Designing a minibinder against ATP synthase subunit delta

The target is ATP synthase subunit delta from the Parcubacteria group, possibly just one domain of it: MKITATQYAKTLYELTNEKSHEEIDGIVLNFAKFLVNARKAKMIPKIVEKFSEIYNKGNGIVEVEATTSRKLSGSQVIKLEEFIKEKYPPASLYEALRAGKIEKVEINNVINEKIQGGIIIRVGDEVMDGSVSAQLKNLKIQLAK

The starting design is a 72-residue minibinder: MSKRYRIILLYVVVEYVLLAEEFPDLKLKVKKDYVEIYYEGKKLIFPKNPDSKDFEKDFQKKIKKFEKELKK

A model of the two together, with the target as the first chain:
Amino acid sequence: MKITATQYAKTLYELTNEKSHEEIDGIVLNFAKFLVNARKAKMIPKIVEKFSEIYNKGNGIVEVEATTSRKLSGSQVIKLEEFIKEKYPPASLYEALRAGKIEKVEINNVINEKIQGGIIIRVGDEVMDGSVSAQLKNLKIQLAK
Amino acid sequence: MSKRYRIILLYVVVEYVLLAEEFPDLKLKVKKDYVEIYYEGKKLIFPKNPDSKDFEKDFQKKIKKFEKELKK
């Protein structure tokens, strides 16, 4: 029988969900001992990756990659979060937004100086490229001011 | 509480368990704001809420340096 990184991550999420700080400490300690004894320590990076995905889904967190030529300021990040959640959400988010399942948008700002005056928004496999989207071009103007 | 807290704790505790196989007197202390591994007066400390972009790279460097100190 082969237990996947996703199954380990789901177990960690379920065991630590809605637990106190002290309970989480003990649960994670036991979980770590189990993984080492089962010789699964090298799976930890994959388990963490899957845990982050499961955690985000369970807490209504959507991670968004925003590629810009320069680092976004804190106020620009807030404006981008509002834009994505409330004004022009990517199509892949429509159903979740309608169902009220999205609590927070988290921006991961990636710098690429070569995109020259654009903003590229990636949510999963969906890409909104500001070089071809009037809505994103308008957003960029708003962020500059 | 946060997902980063759980992730950091998991990384630190896994490494503690692995090191403790070679150094049975190694101690782990989980405090409110940080996790500490110590051995014979030597300490390695990880904040529970670090800047996320630095954690994994910084973590591996700190562990390797600490492991070399343990073998002295």

The site is a mostly helical surface of the target. Its hydrophobic residues include Leu12, Ile24, Val28, Phe31, Ala32, Val36, Ile44, Val48 and Phe51, with polar ones such as His21, Asp25, Asn56 and Glu63 nearby. The binder lays its first helix across this surface, and each trial mutates the best design so far. All structures and outcomes here are computed predictions, untested by experiment.

Trial 1. What does Y38E do in the binder's second strand? Result: Predicted affinity is essentially unchanged. Neither the tyrosine nor the glutamate keeps in contact with the target, so the new negative charge has no obvious partner there. The mutation is not kept.

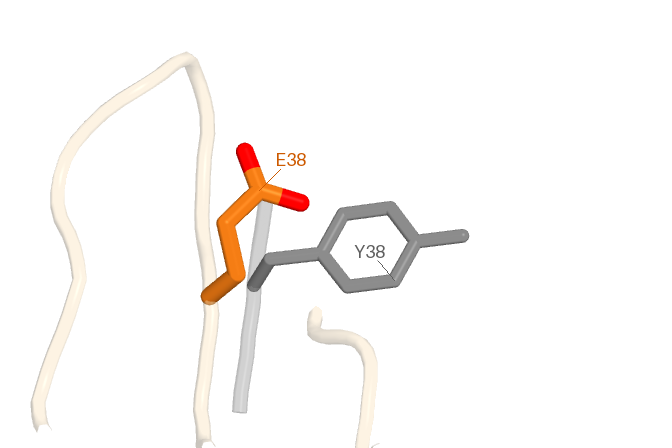
Y38E, with no target residue near enough to draw; close-ups show the old side chain in gray, the new one in orange and target residues in blue. Throughout, dashed lines are the polar contacts of just the one model drawn; the text goes by what most predictions agree on, which may be fewer bonds.

Trial 2. How does K43S, in the third strand, fare? Result: It is favored by the calculation and becomes the best design so far. The binder trades a long, positive side chain for a small polar one. Neither makes a lasting contact with the target, so the contacts do not explain the gain.

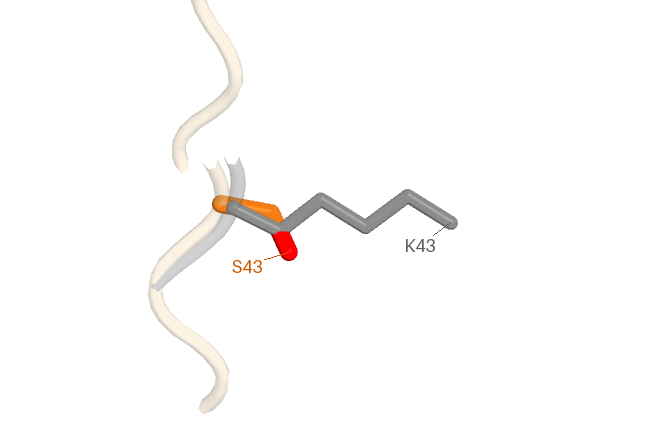
K43S, with the old binder laid onto the new pose and no target residue within drawing range.

Trial 3. What happens with V14L in the first helix? Result: Computed binding goes down sharply, and valine stays. The binder's Val14 rests against target Ala32 and Ile44, whereas the leucine variant cannot be placed on the target with confidence. Leucine branches one carbon farther from the backbone and may not fit the space, though an uncertain structure cannot confirm that.

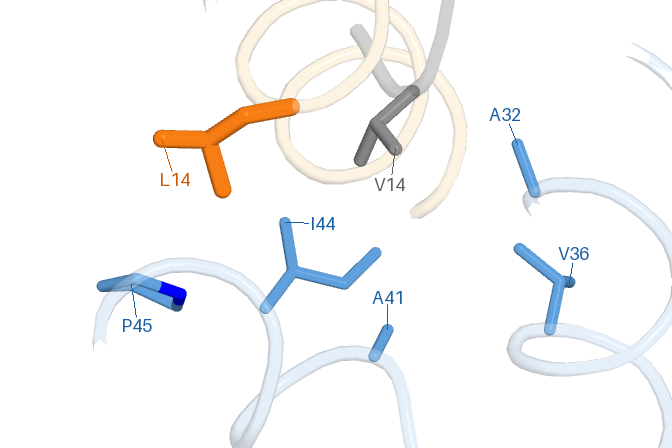
V14L with target Ala32, Val36, Ala41, Ile44 and Pro45.

Trial 4. What comes of pairing E21N, in the first helix, with K48W, in a loop? Result: The pair is predicted to bind worse and is dropped. The binder's Glu21 only grazes target Val36 and Arg39, and asparagine grazes Val36 alone. Binder Lys48 forms a salt bridge with target Asp25, which uncharged tryptophan cannot replace. Binder Arg6 also loses its hydrogen bond to the backbone of target Thr16, and binder Val30 slips away from Asp25. The lost bridge is a plausible cause, but the two mutations are not separated.

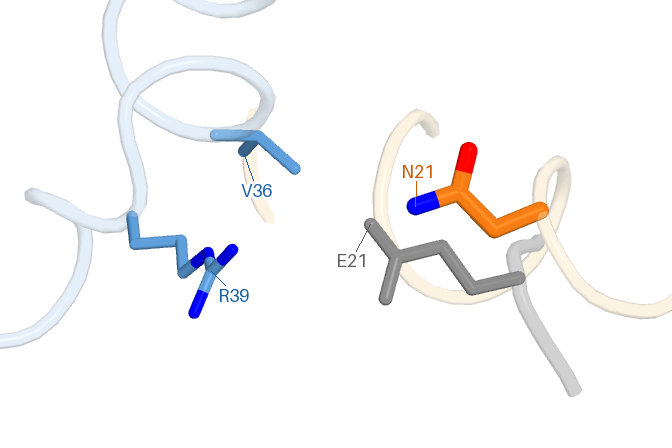
E21N with target Val36 and Arg39.

Trial 5. How does R6I, early in the first helix, compare? Result: Predicted affinity is higher, and the mutation is carried forward. The binder's Arg6 hydrogen bonds to target Thr16 and lies against Thr16, Ile24 and Phe51. Isoleucine gives up the hydrogen bonds, keeps those three neighbors and adds target Leu12. In this design, a nonpolar side chain may suit the largely hydrophobic patch well enough to make up for the lost bonds.

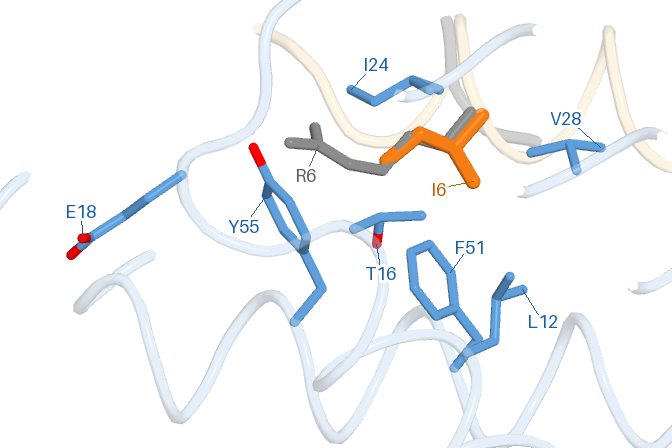
R6I among target Leu12, Thr16, Ile24, Val28, Phe51 and Tyr55.

Trial 6. What do two methionines in the first helix, Y11M and L18M, do? Result: Computed binding holds level, and neither is kept. The binder's Tyr11 covers target Ile44 and Val48, which methionine only brushes. At position 18, methionine keeps leucine's contact with target Val36 and adds Ala41. A loss and a gain may cancel, or both may matter little.

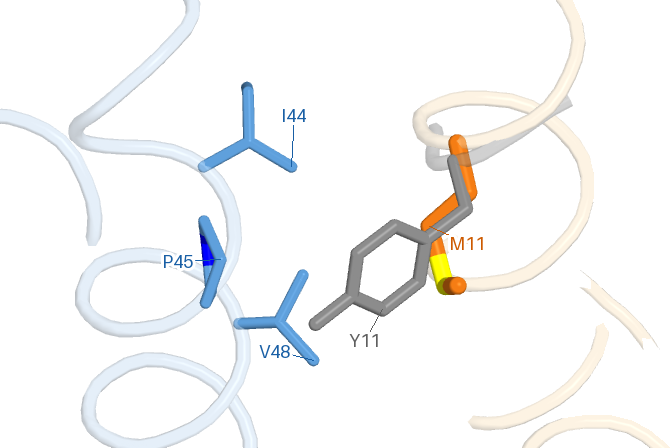
Y11M with target Ile44, Pro45 and Val48.

Trial 7. What is the effect of V14Y, an aromatic ring in the first helix? Result: It is strongly disfavored by the calculation and is discarded. Tyrosine keeps valine's contact with target Ile44 but trades Ala32 for Ala41. Elsewhere, binder Leu9 loses target Ile24 and Asp25, and binder Leu10 loses Ile44, while binder Ile6 and Val30 pick up target Val28 and Leu29, respectively. This reshuffling suggests that the ring is too bulky and shifts the helix.

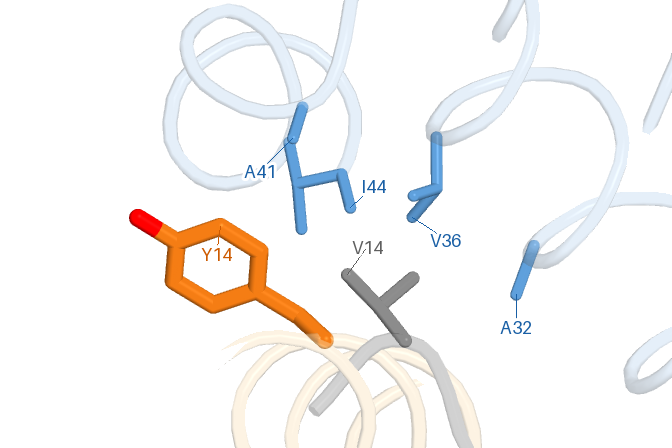
V14Y with target Ala32, Val36, Ala41 and Ile44.

Trial 8. How does the binder respond to V13S in the first helix plus K48R in a loop? Result: The pair is predicted to bind better, and both mutations join the best design so far. Serine retains valine's contact with target Leu29 but loses Ala32, and binder Ile6 and Leu9 lose target Ile24. Binder Lys48 no longer holds target Asp25 steadily in the design being mutated, whereas arginine forms a salt bridge with it. Arginine's broad charged group suits a carboxylate and could explain the gain, but neither mutation is tested alone.

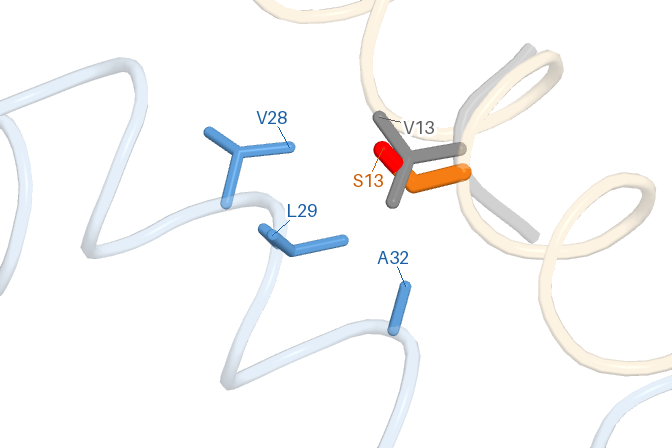
V13S with target Val28, Leu29 and Ala32.

Trial 9. What does the charge reversal E56R do in the second helix? Result: Predicted affinity is about the same, so glutamate stays. The binder's Glu56 just skims target Val48, while arginine leans on target Pro45. Neither neighbor is charged, which may be why the sign of the charge matters little.

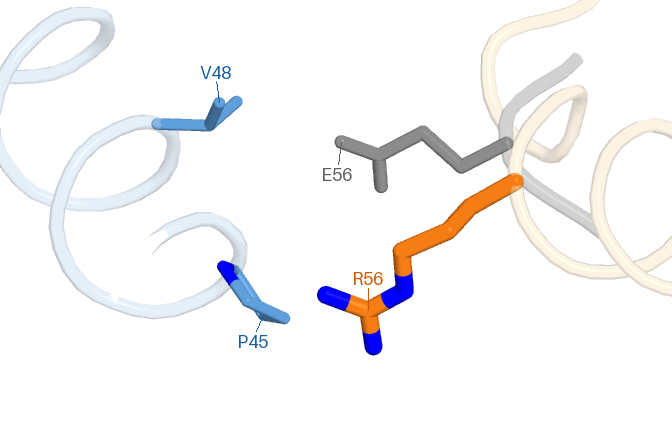
E56R with target Pro45 and Val48.

Trial 10. What about K32L, in a binder loop? Result: The calculation has no clear preference, and the mutation is set aside. Lysine and leucine both sit against target His21, which suggests that a stretch of hydrocarbon is enough for this contact.

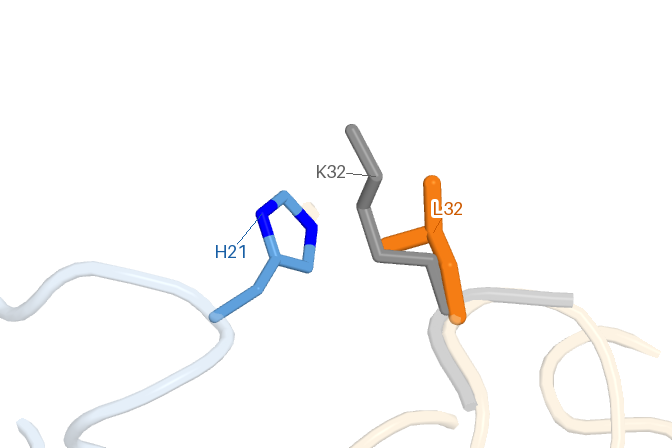
K32L beside target His21.

Trial 11. What follows from Y5H in the first helix together with E56D in the second? Result: Computed binding hardly moves, and neither is adopted. The binder's Tyr5 touches target His21, Ile24 and Asp25 and hydrogen bonds to Asp25; histidine holds none of these. The shorter Asp56 loses a faint contact with target Val48. Binder Ile6 exchanges target Leu12 and Thr16 for Ile24, and binder Lys3 settles against target Asn56. Tyr5 appears less essential than its contacts imply.

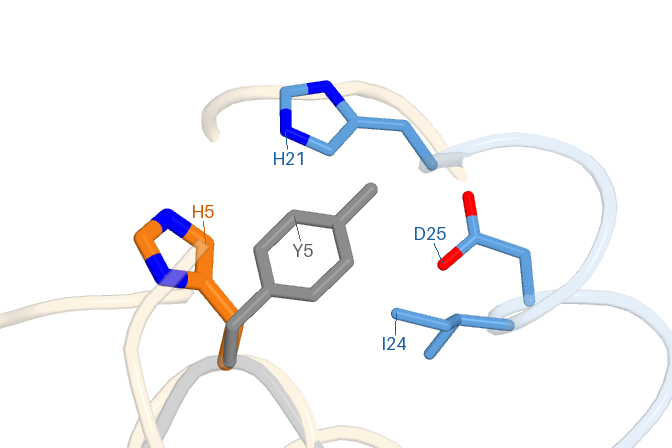
Y5H with target His21, Ile24 and Asp25.

Trial 12. How does K32R, which keeps the loop's positive charge, perform? Result: It is neither superior nor inferior by the score, and lysine remains. Arginine rests on target His21 just as lysine and leucine do, with no new salt bridge.

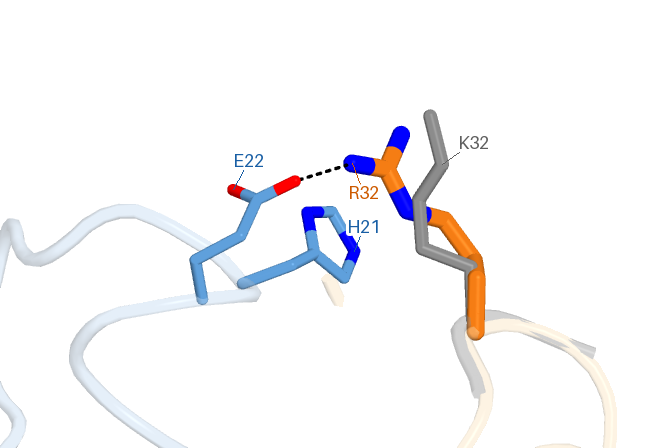
K32R with target His21 and Glu22.

Trial 13. What does L10P do in the middle of the first helix? Result: Predicted affinity is far lower, so leucine is retained. The binder's Leu10 nestles among target Val28, Phe31, Ala32 and Ile44, and proline reaches only Val28. Other contacts shift too: binder Lys3 loses its hydrogen bond to target Ser52, binder Ile6 swaps target Leu12 for Ile24, and binder Tyr11 and Val14 gain target Pro45 and Ala41, respectively. Proline lacks the backbone NH that a helix relies on, so it probably both distorts the helix and leaves the hydrophobic pocket underfilled.

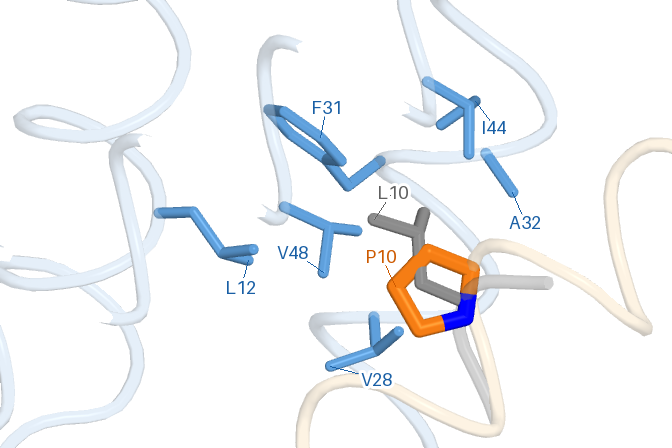
L10P among target Leu12, Val28, Phe31, Ala32, Ile44 and Val48.

Trial 14. How do L9Y and L9Y's partner Y11F fare in the first helix? Result: The pair is predicted to bind about as well and is not kept. Tyrosine at position 9 preserves leucine's contacts with target Asp25 and Val28 and adds Leu29, while binder Ile6 regains target Ile24. Phenylalanine at position 11 covers target Ile44 and Val48 as tyrosine does, so the hydroxyl seems dispensable.

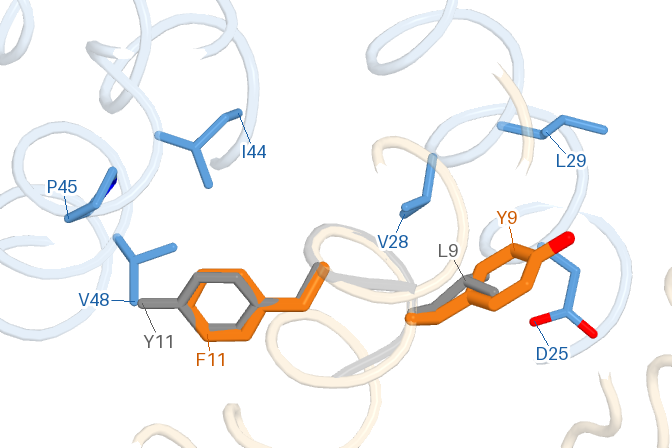
L9Y and Y11F with target Asp25, Val28, Leu29, Ile44, Pro45 and Val48.

Trial 15. What happens with M1R at the N-terminus and L9F in the first helix? Result: Computed binding stays much the same, and both are left behind. The binder's Met1 lies against target His21 and Ile24, and its backbone hydrogen bonds to target Tyr55. Arginine instead forms a salt bridge with target Glu106, close to the like-charged Lys104, so attraction and repulsion may offset each other. Phenylalanine keeps leucine's contacts with target Asp25 and Val28. Binder Ile6 gains target Ile24, and binder Val30 loses Asp25.

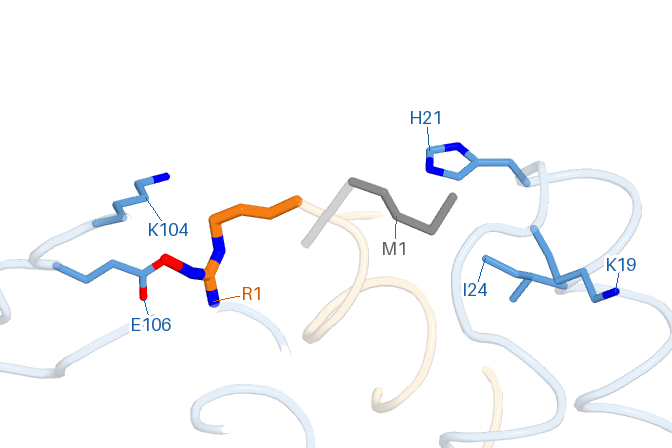
M1R with target Lys19, His21, Ile24, Lys104 and Glu106.

Trial 16. What does V14I do in the first helix? Result: Predicted affinity shows no real change, so valine stays. Isoleucine keeps valine's contacts in this design, target Ala32, Val36 and Ile44, and adds Leu35. Like valine, and unlike leucine or tyrosine, it branches at the beta carbon. Since leucine and isoleucine are the same size, shape seems to matter here as well as bulk.

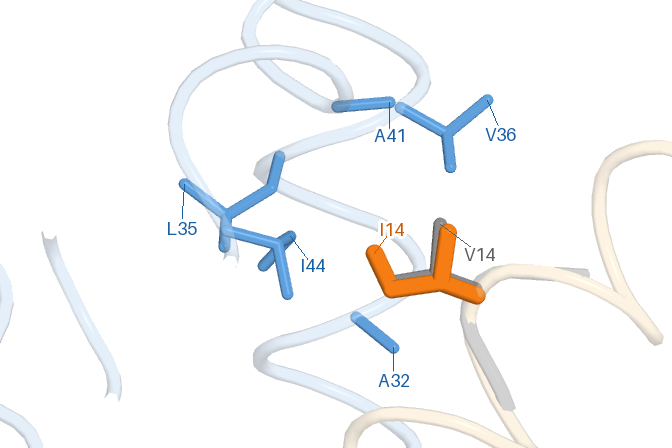
V14I with target Ala32, Leu35, Val36, Ala41 and Ile44.

Trial 17. How does E36I, in the second strand, compare? Result: The calculation rates it about equal, and it is passed over. Isoleucine generally suits strands, but neither it nor the binder's original glutamate engages the target.

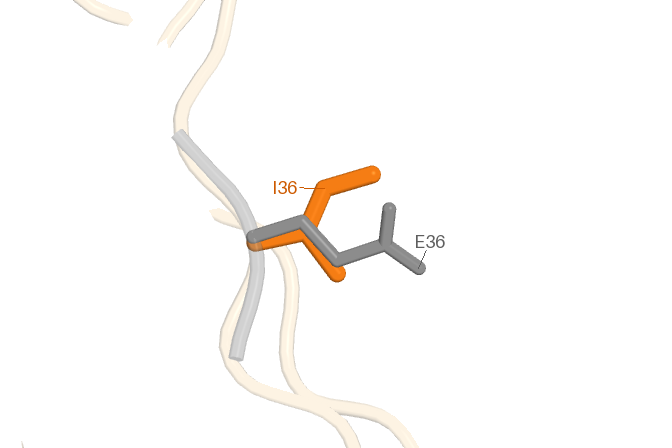
E36I, with no target residue close enough to show.

Trial 18. What happens when I6R returns arginine to the first helix? Result: Computed binding is roughly level, and isoleucine stays. Arginine restores the hydrogen bonds to target Thr16, touches Ile24 and Phe51, and gives up Leu12. Binder Lys3 loses its hydrogen bond to target Ser52. Isoleucine's advantage in trial 5 does not reappear now that V13S and K48R are present, so it may depend on the surrounding sequence.

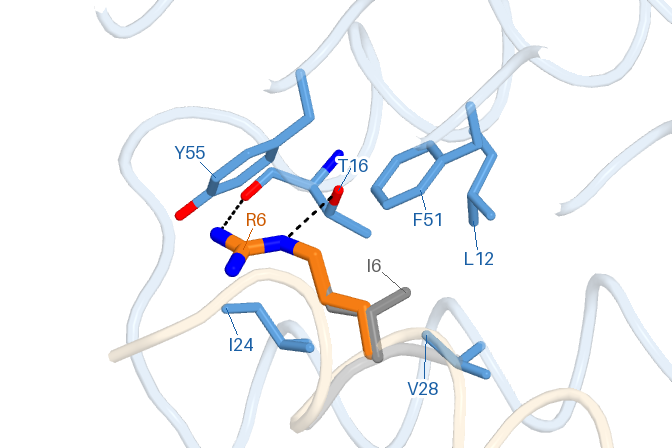
I6R among target Leu12, Thr16, Ile24, Val28, Phe51 and Tyr55.

Trial 19. What do L44F in the third strand and K53P in a loop do together? Result: Predicted affinity is essentially the same, and neither is kept. Binder position 44 stays clear of the target with either side chain. Proline touches target Asn108 just as lysine does, and a loop probably accommodates its rigid ring more easily than the middle of a helix.

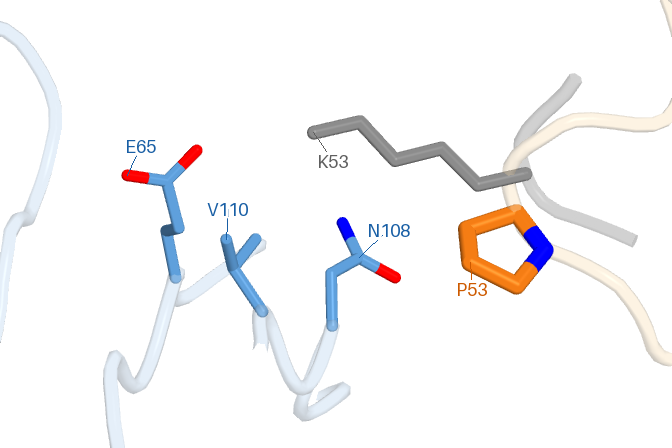
K53P with target Glu65, Asn108 and Val110.

The best design overall is the one from trial 8, carrying R6I, V13S, K43S and K48R. It is predicted to bind far better than the start, and its interface is modelled with confidence.

Its sequence is: MSKRYIIILLYVSVEYVLLAEEFPDLKLKVKKDYVEIYYEGKSLIFPRNPDSKDFEKDFQKKIKKFEKELKK

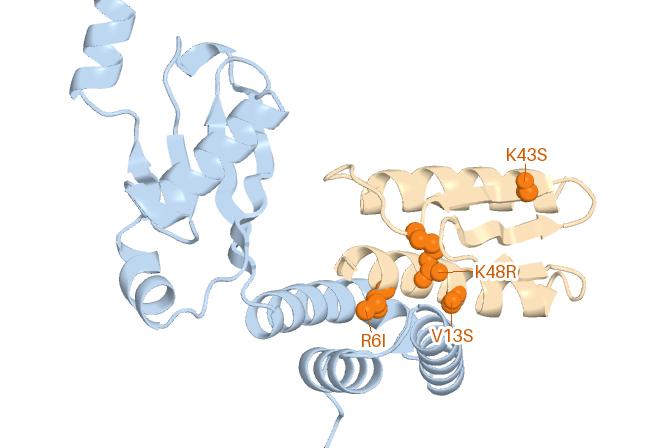
The final complex, with the target in pale blue, the binder in pale orange and side chains that differ from the start as orange spheres.

So what does this target want? The predictions favor an unbroken helix with a hydrophobic face. Binder Leu10 fills the space among target Val28, Phe31, Ala32 and Ile44, and position 14 does best with a beta-branched valine or isoleucine beside target Ala32, Val36 and Ile44. Binder Ile7, Val17 and Leu18 extend that face, although Ile7 and Val17 are never varied. Position 6, against target Phe51, takes isoleucine or, in the final design, arginine. Positions 9 and 11 accept several hydrophobic or aromatic side chains.

Around that core, the predictions favor arginine at binder position 48, paired with target Asp25, though the evidence comes jointly with serine at position 13. Binder Lys3 supplies untested polar links to target Ser52, Asn56 and Glu63, and serine at position 43 is favored without any steady contact. The changes to avoid, by the calculation, are proline at position 10, leucine or tyrosine at position 14, and the combination of E21N with K48W.